The target is an SMI1/KNR4 family protein from a Candidatus Lokiarchaeota archaeon.

Target sequence: MIENHRSLHEKIRGMKEWKTKITLISDEWKITDPANPDFIEQIEHKFHIRLPEELLNLYNETNGVKDQFSYDIIFPVQDLLKRNQEMRNDDGFKSLYMPFDHLLFIGEYGNGDLFGYPISMKGKIKKRSIFIWNHENDSWEWAAMSIVDLFIRAICGFFD

Starting antibody Fv, numbered sequentially along each chain: VH: QVQLQQSGAELVRPGTSVKVSCKASGYTFTRGAIEWIKQRPGQGLEWIGVIRPANGSTNYNEKFRVKATLTADKSSSTAYMQLSSLTSDDSAVYFCARDRPFYWGQGTLVTVSA VL: DIVMTQAAPSVPVTPGESVSISCRSSKSFLKGFSSVAIFWFLQRPGQSPQVLIYRTSNRFSGVPDRFSGSGSGTAFTLRISRVEAEDVGVYYCMQDNHKPLTFGSGTRLEIK

Here is the predicted structure of the unmutated complex.
């Protein structure tokens, strides 16, 4: 079966379970038991944010998503917490990059670039859109309209 | 089982073009990327570029941007690399590979000879 | 471009012994990134390269546990314990942290 970006979006439309969506996108990706909600609470408290509903619903079914090569397309909650603390607090990063207080990193492309949500001045993640941060030049740009779209683009290609 | 079957060896004259094919099986062709790698005798491996068959997008090593053209045919699950304006420096084995690159084709020897 | 340097063009080994193959990058990979940046390949005579290690230390499916990878920053190592005759070939490192992807020059493993 030949599938493209649009075809996969249509097949997923109306599906409610993340495990079903992820398996349709790739039977080689790895999912786990649900995330521990205590870590979700720690993230929201530590960074003074509310996680988007789409991400919360994902974590209620699986603690992150790994591709077939163990890259974290979506970080487990423990790694989300740790990675965002490191990005904000590491002295080496402070010497290379602008502060990361306006971004919440949620996953990795695999070459050092990270996926994330912009955080507004009031500490809100208002949109489901996901951006990619470029580790080589400290820029960020739109990558996907949602987590579902991110997963499809991870298979079919970005920048469509 | 992922397999990449490449076209056979080519003996070509300088100044001409050649097109190498890479037929994929054992996975959904539009759900991955095809990398191309050059290996000259006594030289190491050089990355040429990548194509994503789902939408035809490409990214080239600047060294090969003028030399190589990558295309894909979704209906035949086949990726192609065309090399133009051939010189003796283009004599090499050329590999296609899937993903980063985890799965390699068997290689295609291109010999450019007057 | 990131230059990947394999300083030893060949390494002789007696079967059953262990060997280490080194690879250095011209640019330090950031903390946490080095674990995802380095691949190791074996190319046996007359064959295409095959992946052994990805993400610096992860063995690819079907690769024996006598192959292991490690490293960080600029210095990376492939270790082969209990070398067998079938391990003869050229070993390449590769970085996937920056475009273009770049390979080391190769290290030939020779049985003495």

All structures and binding effects here are computed rather than measured.

## Mutant 1

Problem: Heavy-chain P101, in CDR-H3, has no lasting contact with the target. What does P101→Q do?

Solution: The mutant ranks about the same, so the starting design remains the incumbent, the best so far. Glutamine finds no steady partner either, which suggests this side chain contributes little.

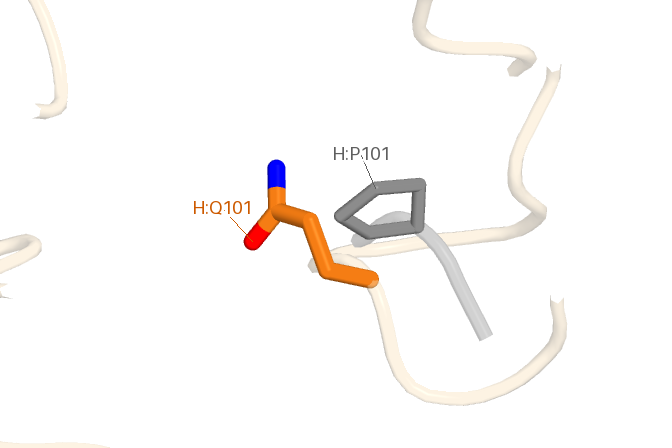
Heavy-chain P101→Q, old side chain gray and new orange, with no target residue (blue in close-ups) near enough to draw. Here and below, any dashes link polar atoms that lie close in one sampled model; the text counts only contacts that most of the models share.

## Mutant 2

Problem: Light-chain D96, in CDR-L3, only grazes target Y71, G110 and N111. How does D96→S fare?

Solution: It ranks far worse, and the model cannot place the antibody reliably. Such faint contacts do not explain the loss; perhaps aspartate helps organize the binding loops.

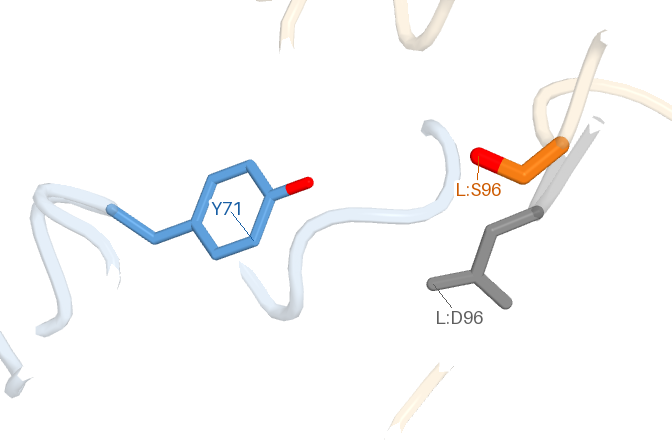
Light-chain D96→S, with target Y71.

## Mutant 3

Problem: Light-chain F39, in CDR-L1, brushes target Y71. What follows from F39→I?

Solution: By the model, the mutant is far less likely to bind. No dependable binding arrangement emerges. The flat ring may support neighboring loops in a way that branched isoleucine cannot.

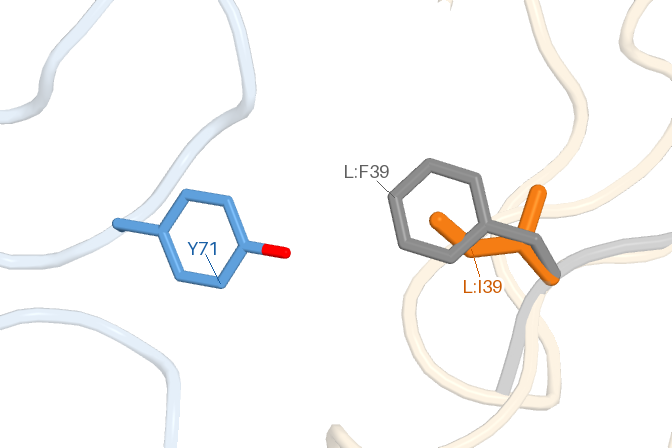
Light-chain F39→I, laid onto the incumbent's pose, with target Y71.

## Mutant 4

Problem: Heavy-chain N55, in CDR-H2, rests against target D160, while light-chain G32, in CDR-L1, has no steady partner. What happens with heavy-chain N55→I and light-chain G32→F together?

Solution: The modelled interface improves, and both substitutions pass into the new incumbent. The isoleucine lies against target G157, and the phenylalanine meets target R83, F93 and L114. Added nonpolar contact plausibly outweighs a few interactions lost elsewhere, though neither substitution can be credited alone.

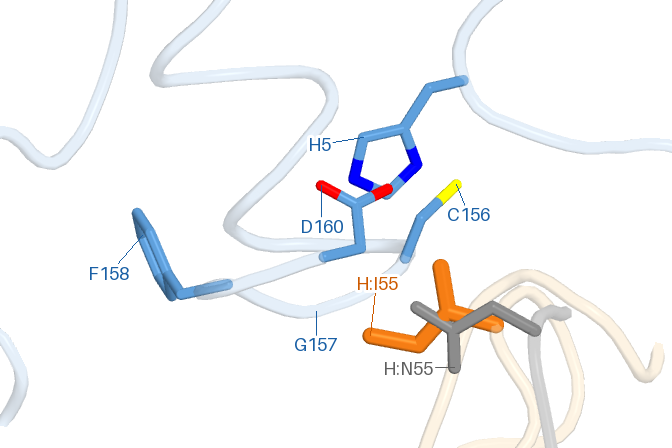
Heavy-chain N55→I, with target H5, C156, G157, F158 and D160.

## Mutant 5

Problem: Light-chain V36, in CDR-L1, skims target G110, as does light-chain D96. What should we expect of V36→P with D96→A?

Solution: The pair ranks far worse and yields no trustworthy complex. Given mutant 2, losing aspartate may be enough, although proline could also distort its loop.

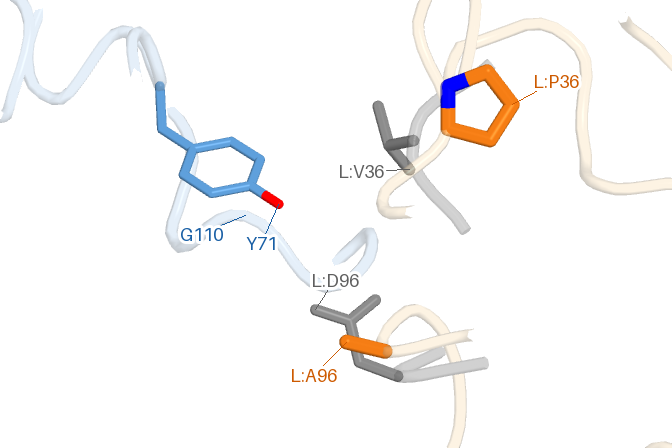
Light-chain V36→P and D96→A, with target Y71 and G110.

## Mutant 6

Problem: Heavy-chain F102, in CDR-H3, sits against target F69 and Y71. What comes of adding a hydroxyl through F102→Y?

Solution: The modelled interface deteriorates. Tyrosine keeps target F69, but both it and light-chain Y54 lose target Y71. The polar group probably unsettles this aromatic cluster, and new contacts elsewhere do not compensate.

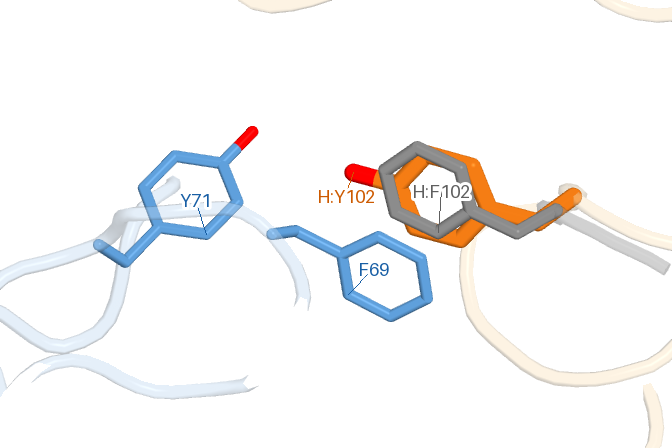
Heavy-chain F102→Y, with target F69 and Y71.

## Mutant 7

Problem: Heavy-chain A54, in CDR-H2, contacts target C156, and heavy-chain R98, in CDR-H3, just reaches target E28 and Q68. How do A54→H and R98→H fare together?

Solution: They rank far worse. Heavy-chain H54 gains hydrogen bonds to target D160 and the C156 backbone, while heavy-chain H98 has no stable contact. Removing a positive charge near target E28 may be the cost, but the two effects cannot be separated.

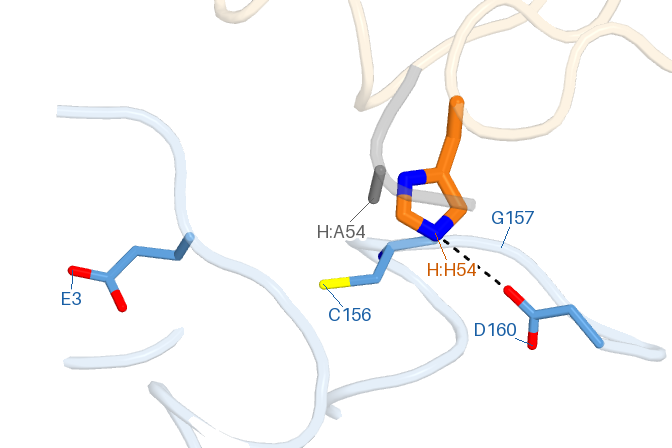
Heavy-chain A54→H, with target E3, C156, G157 and D160.

## Mutant 8

Problem: Return to light-chain F39, at the fringe of target Y71. What does F39→L do?

Solution: This mutant ranks worse, a milder setback than isoleucine's. Leucine makes no sustained target contact. Both results suggest that the site needs the ring's shape as well as its hydrophobicity.

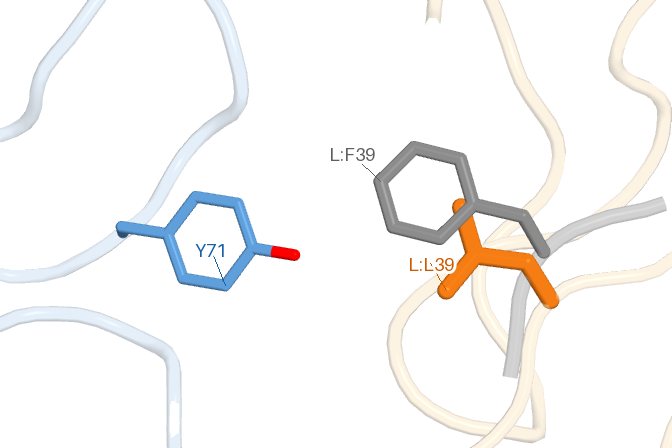
Light-chain F39→L, with target Y71.

## Mutant 9

Problem: Light-chain N97, in CDR-L3, hydrogen-bonds to target H135 and the N111 backbone, and neighboring light-chain D96 grazes target N111. What is the effect of D96→R with N97→F?

Solution: Binding becomes far less likely, by the model, and no reliable placement is found. Charge reversal and the loss of asparagine's hydrogen-bonding amide are both plausible causes.

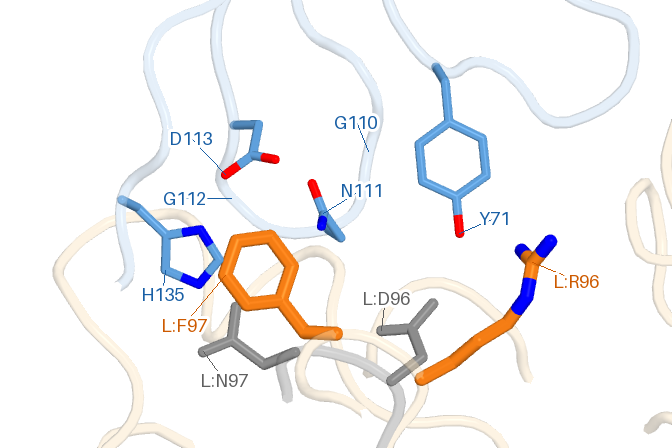
Light-chain D96→R and N97→F, laid onto the incumbent's pose, with target Y71, G110 to D113 and H135.

## Mutant 10

Problem: Heavy-chain R31, in CDR-H1, forms a salt bridge with target E3, hydrogen-bonds to the L24 and I25 backbones, and touches I155. It also lies near the target's like-charged K11. Where does R31→S land?

Solution: The modelled interface deteriorates sharply. Serine keeps only the I155 contact. Arginine's long reach and polar bonds appear to be worth much more than any relief from repulsion.

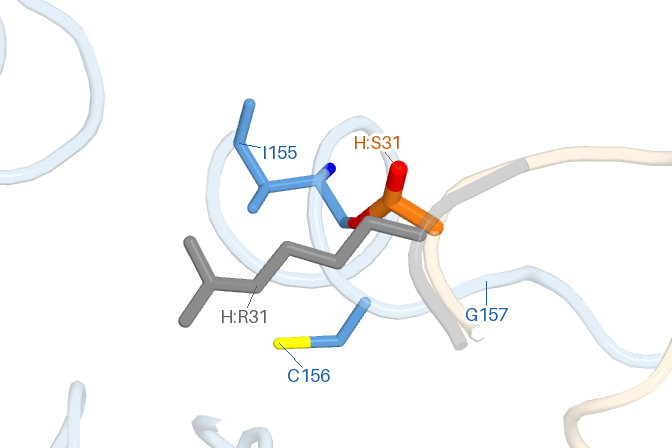
Heavy-chain R31→S, with the incumbent laid onto the new pose, beside target I155, C156 and G157.

## Mutant 11

Problem: Heavy-chain R100, in CDR-H3, lies along target Y71 and hydrogen-bonds to the Y109 backbone. What does R100→M bring?

Solution: It ranks far worse, leaving the complex uncertain. Methionine is also long and flexible, but it lacks the charged, hydrogen-bond-donating tip that probably anchors this loop.

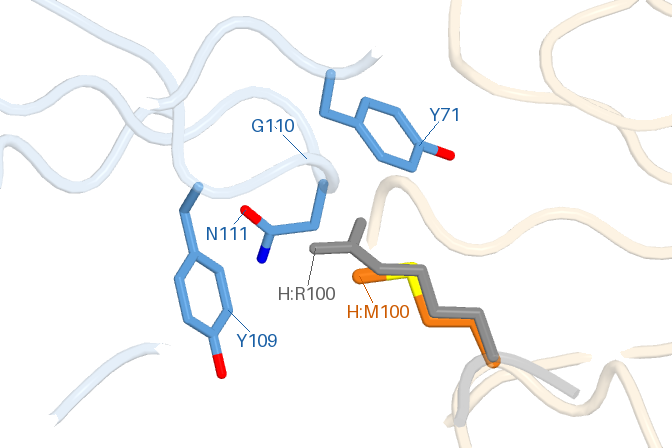
Heavy-chain R100→M, with target Y71, Y109, G110 and N111.

## Mutant 12

Problem: Heavy-chain R31 pairs with target E3, and light-chain D96 lightly touches target Y71, G110 and N111. What if R31→S accompanies D96→N, which keeps the shape but removes the charge?

Solution: The model finds this mutant much less likely to bind. Serine merely brushes target A154, I155 and G157, and asparagine grazes G110 and N111. Because R31→S alone causes a large drop, the effect of D96→N remains unknown.

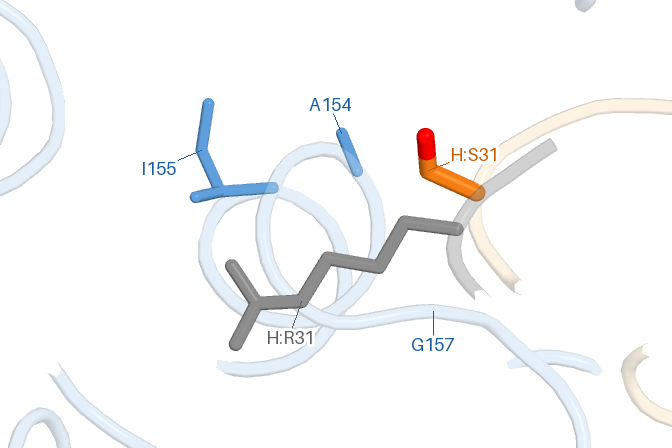
Heavy-chain R31→S, with the incumbent laid onto the new pose, beside target A154, I155 and G157.

## Mutant 13

Problem: Heavy-chain R52, in CDR-H2, hydrogen-bonds to target Y109 in the incumbent. How does R52→W compare?

Solution: It ranks far better and becomes the incumbent. Tryptophan gives up the hydrogen bond and settles against target C156 and G157. Glycine leaves its backbone accessible, which likely suits a broad, flat ring.

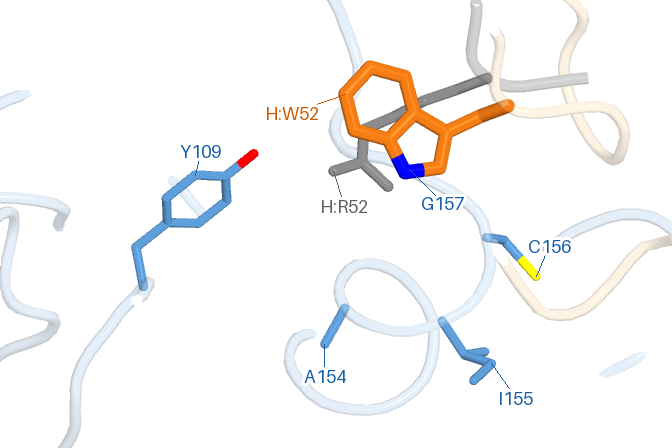
Heavy-chain R52→W, with target Y109 and A154 to G157.

## Mutant 14

Problem: Heavy-chain W52 now covers target C156 and G157. What happens with W52→S?

Solution: The mutant ranks worse, so tryptophan stays. Serine hardly reaches either residue, and heavy-chain I55 loses target G157. Together with the arginine result, this points to the value of a wide aromatic surface here.

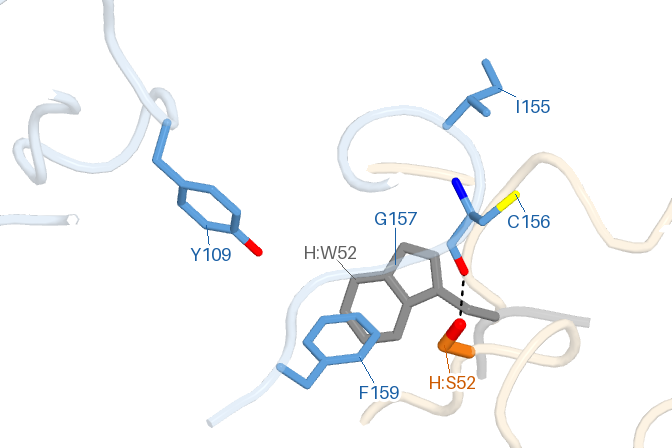
Heavy-chain W52→S, with target Y109, I155, C156, G157 and F159.

## What the target wants

The best design overall is mutant 13, which carries heavy-chain R52→W and N55→I with light-chain G32→F. It ranks far better than the start, and its interface is predicted with confidence.

Final sequence: VH: QVQLQQSGAELVRPGTSVKVSCKASGYTFTRGAIEWIKQRPGQGLEWIGVIWPAIGSTNYNEKFRVKATLTADKSSSTAYMQLSSLTSDDSAVYFCARDRPFYWGQGTLVTVSA VL: DIVMTQAAPSVPVTPGESVSISCRSSKSFLKFFSSVAIFWFLQRPGQSPQVLIYRTSNRFSGVPDRFSGSGSGTAFTLRISRVEAEDVGVYYCMQDNHKPLTFGSGTRLEIK

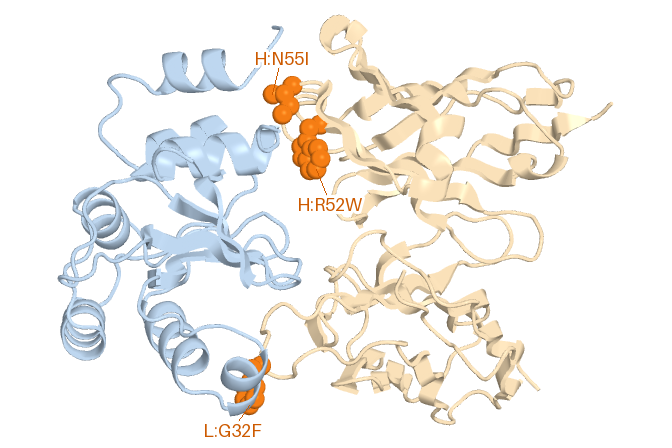
The final complex, target pale blue and binder pale orange, with side chains that differ from the start as orange spheres.

The predictions favor a broad aromatic ring at heavy-chain 52, against target C156 and G157. They also favor hydrophobic heavy-chain I55 and light-chain F32, tested only as a pair, against target G157 and F93 respectively.

They favor keeping heavy-chain R31 and R100, which hydrogen-bond to the target backbone, and heavy-chain F102 against target F69 and Y71. Light-chain N97 supplies hydrogen bonds around target H135, though it is never substituted alone.

The changes to avoid, by the model, are stripping those arginines of their charged tips, adding a hydroxyl at heavy-chain 102, and introducing histidines at heavy-chain 54 and 98 together. Light-chain D96 and F39 are also best kept: they scarcely touch the target, yet every mutant that replaces either ranks worse.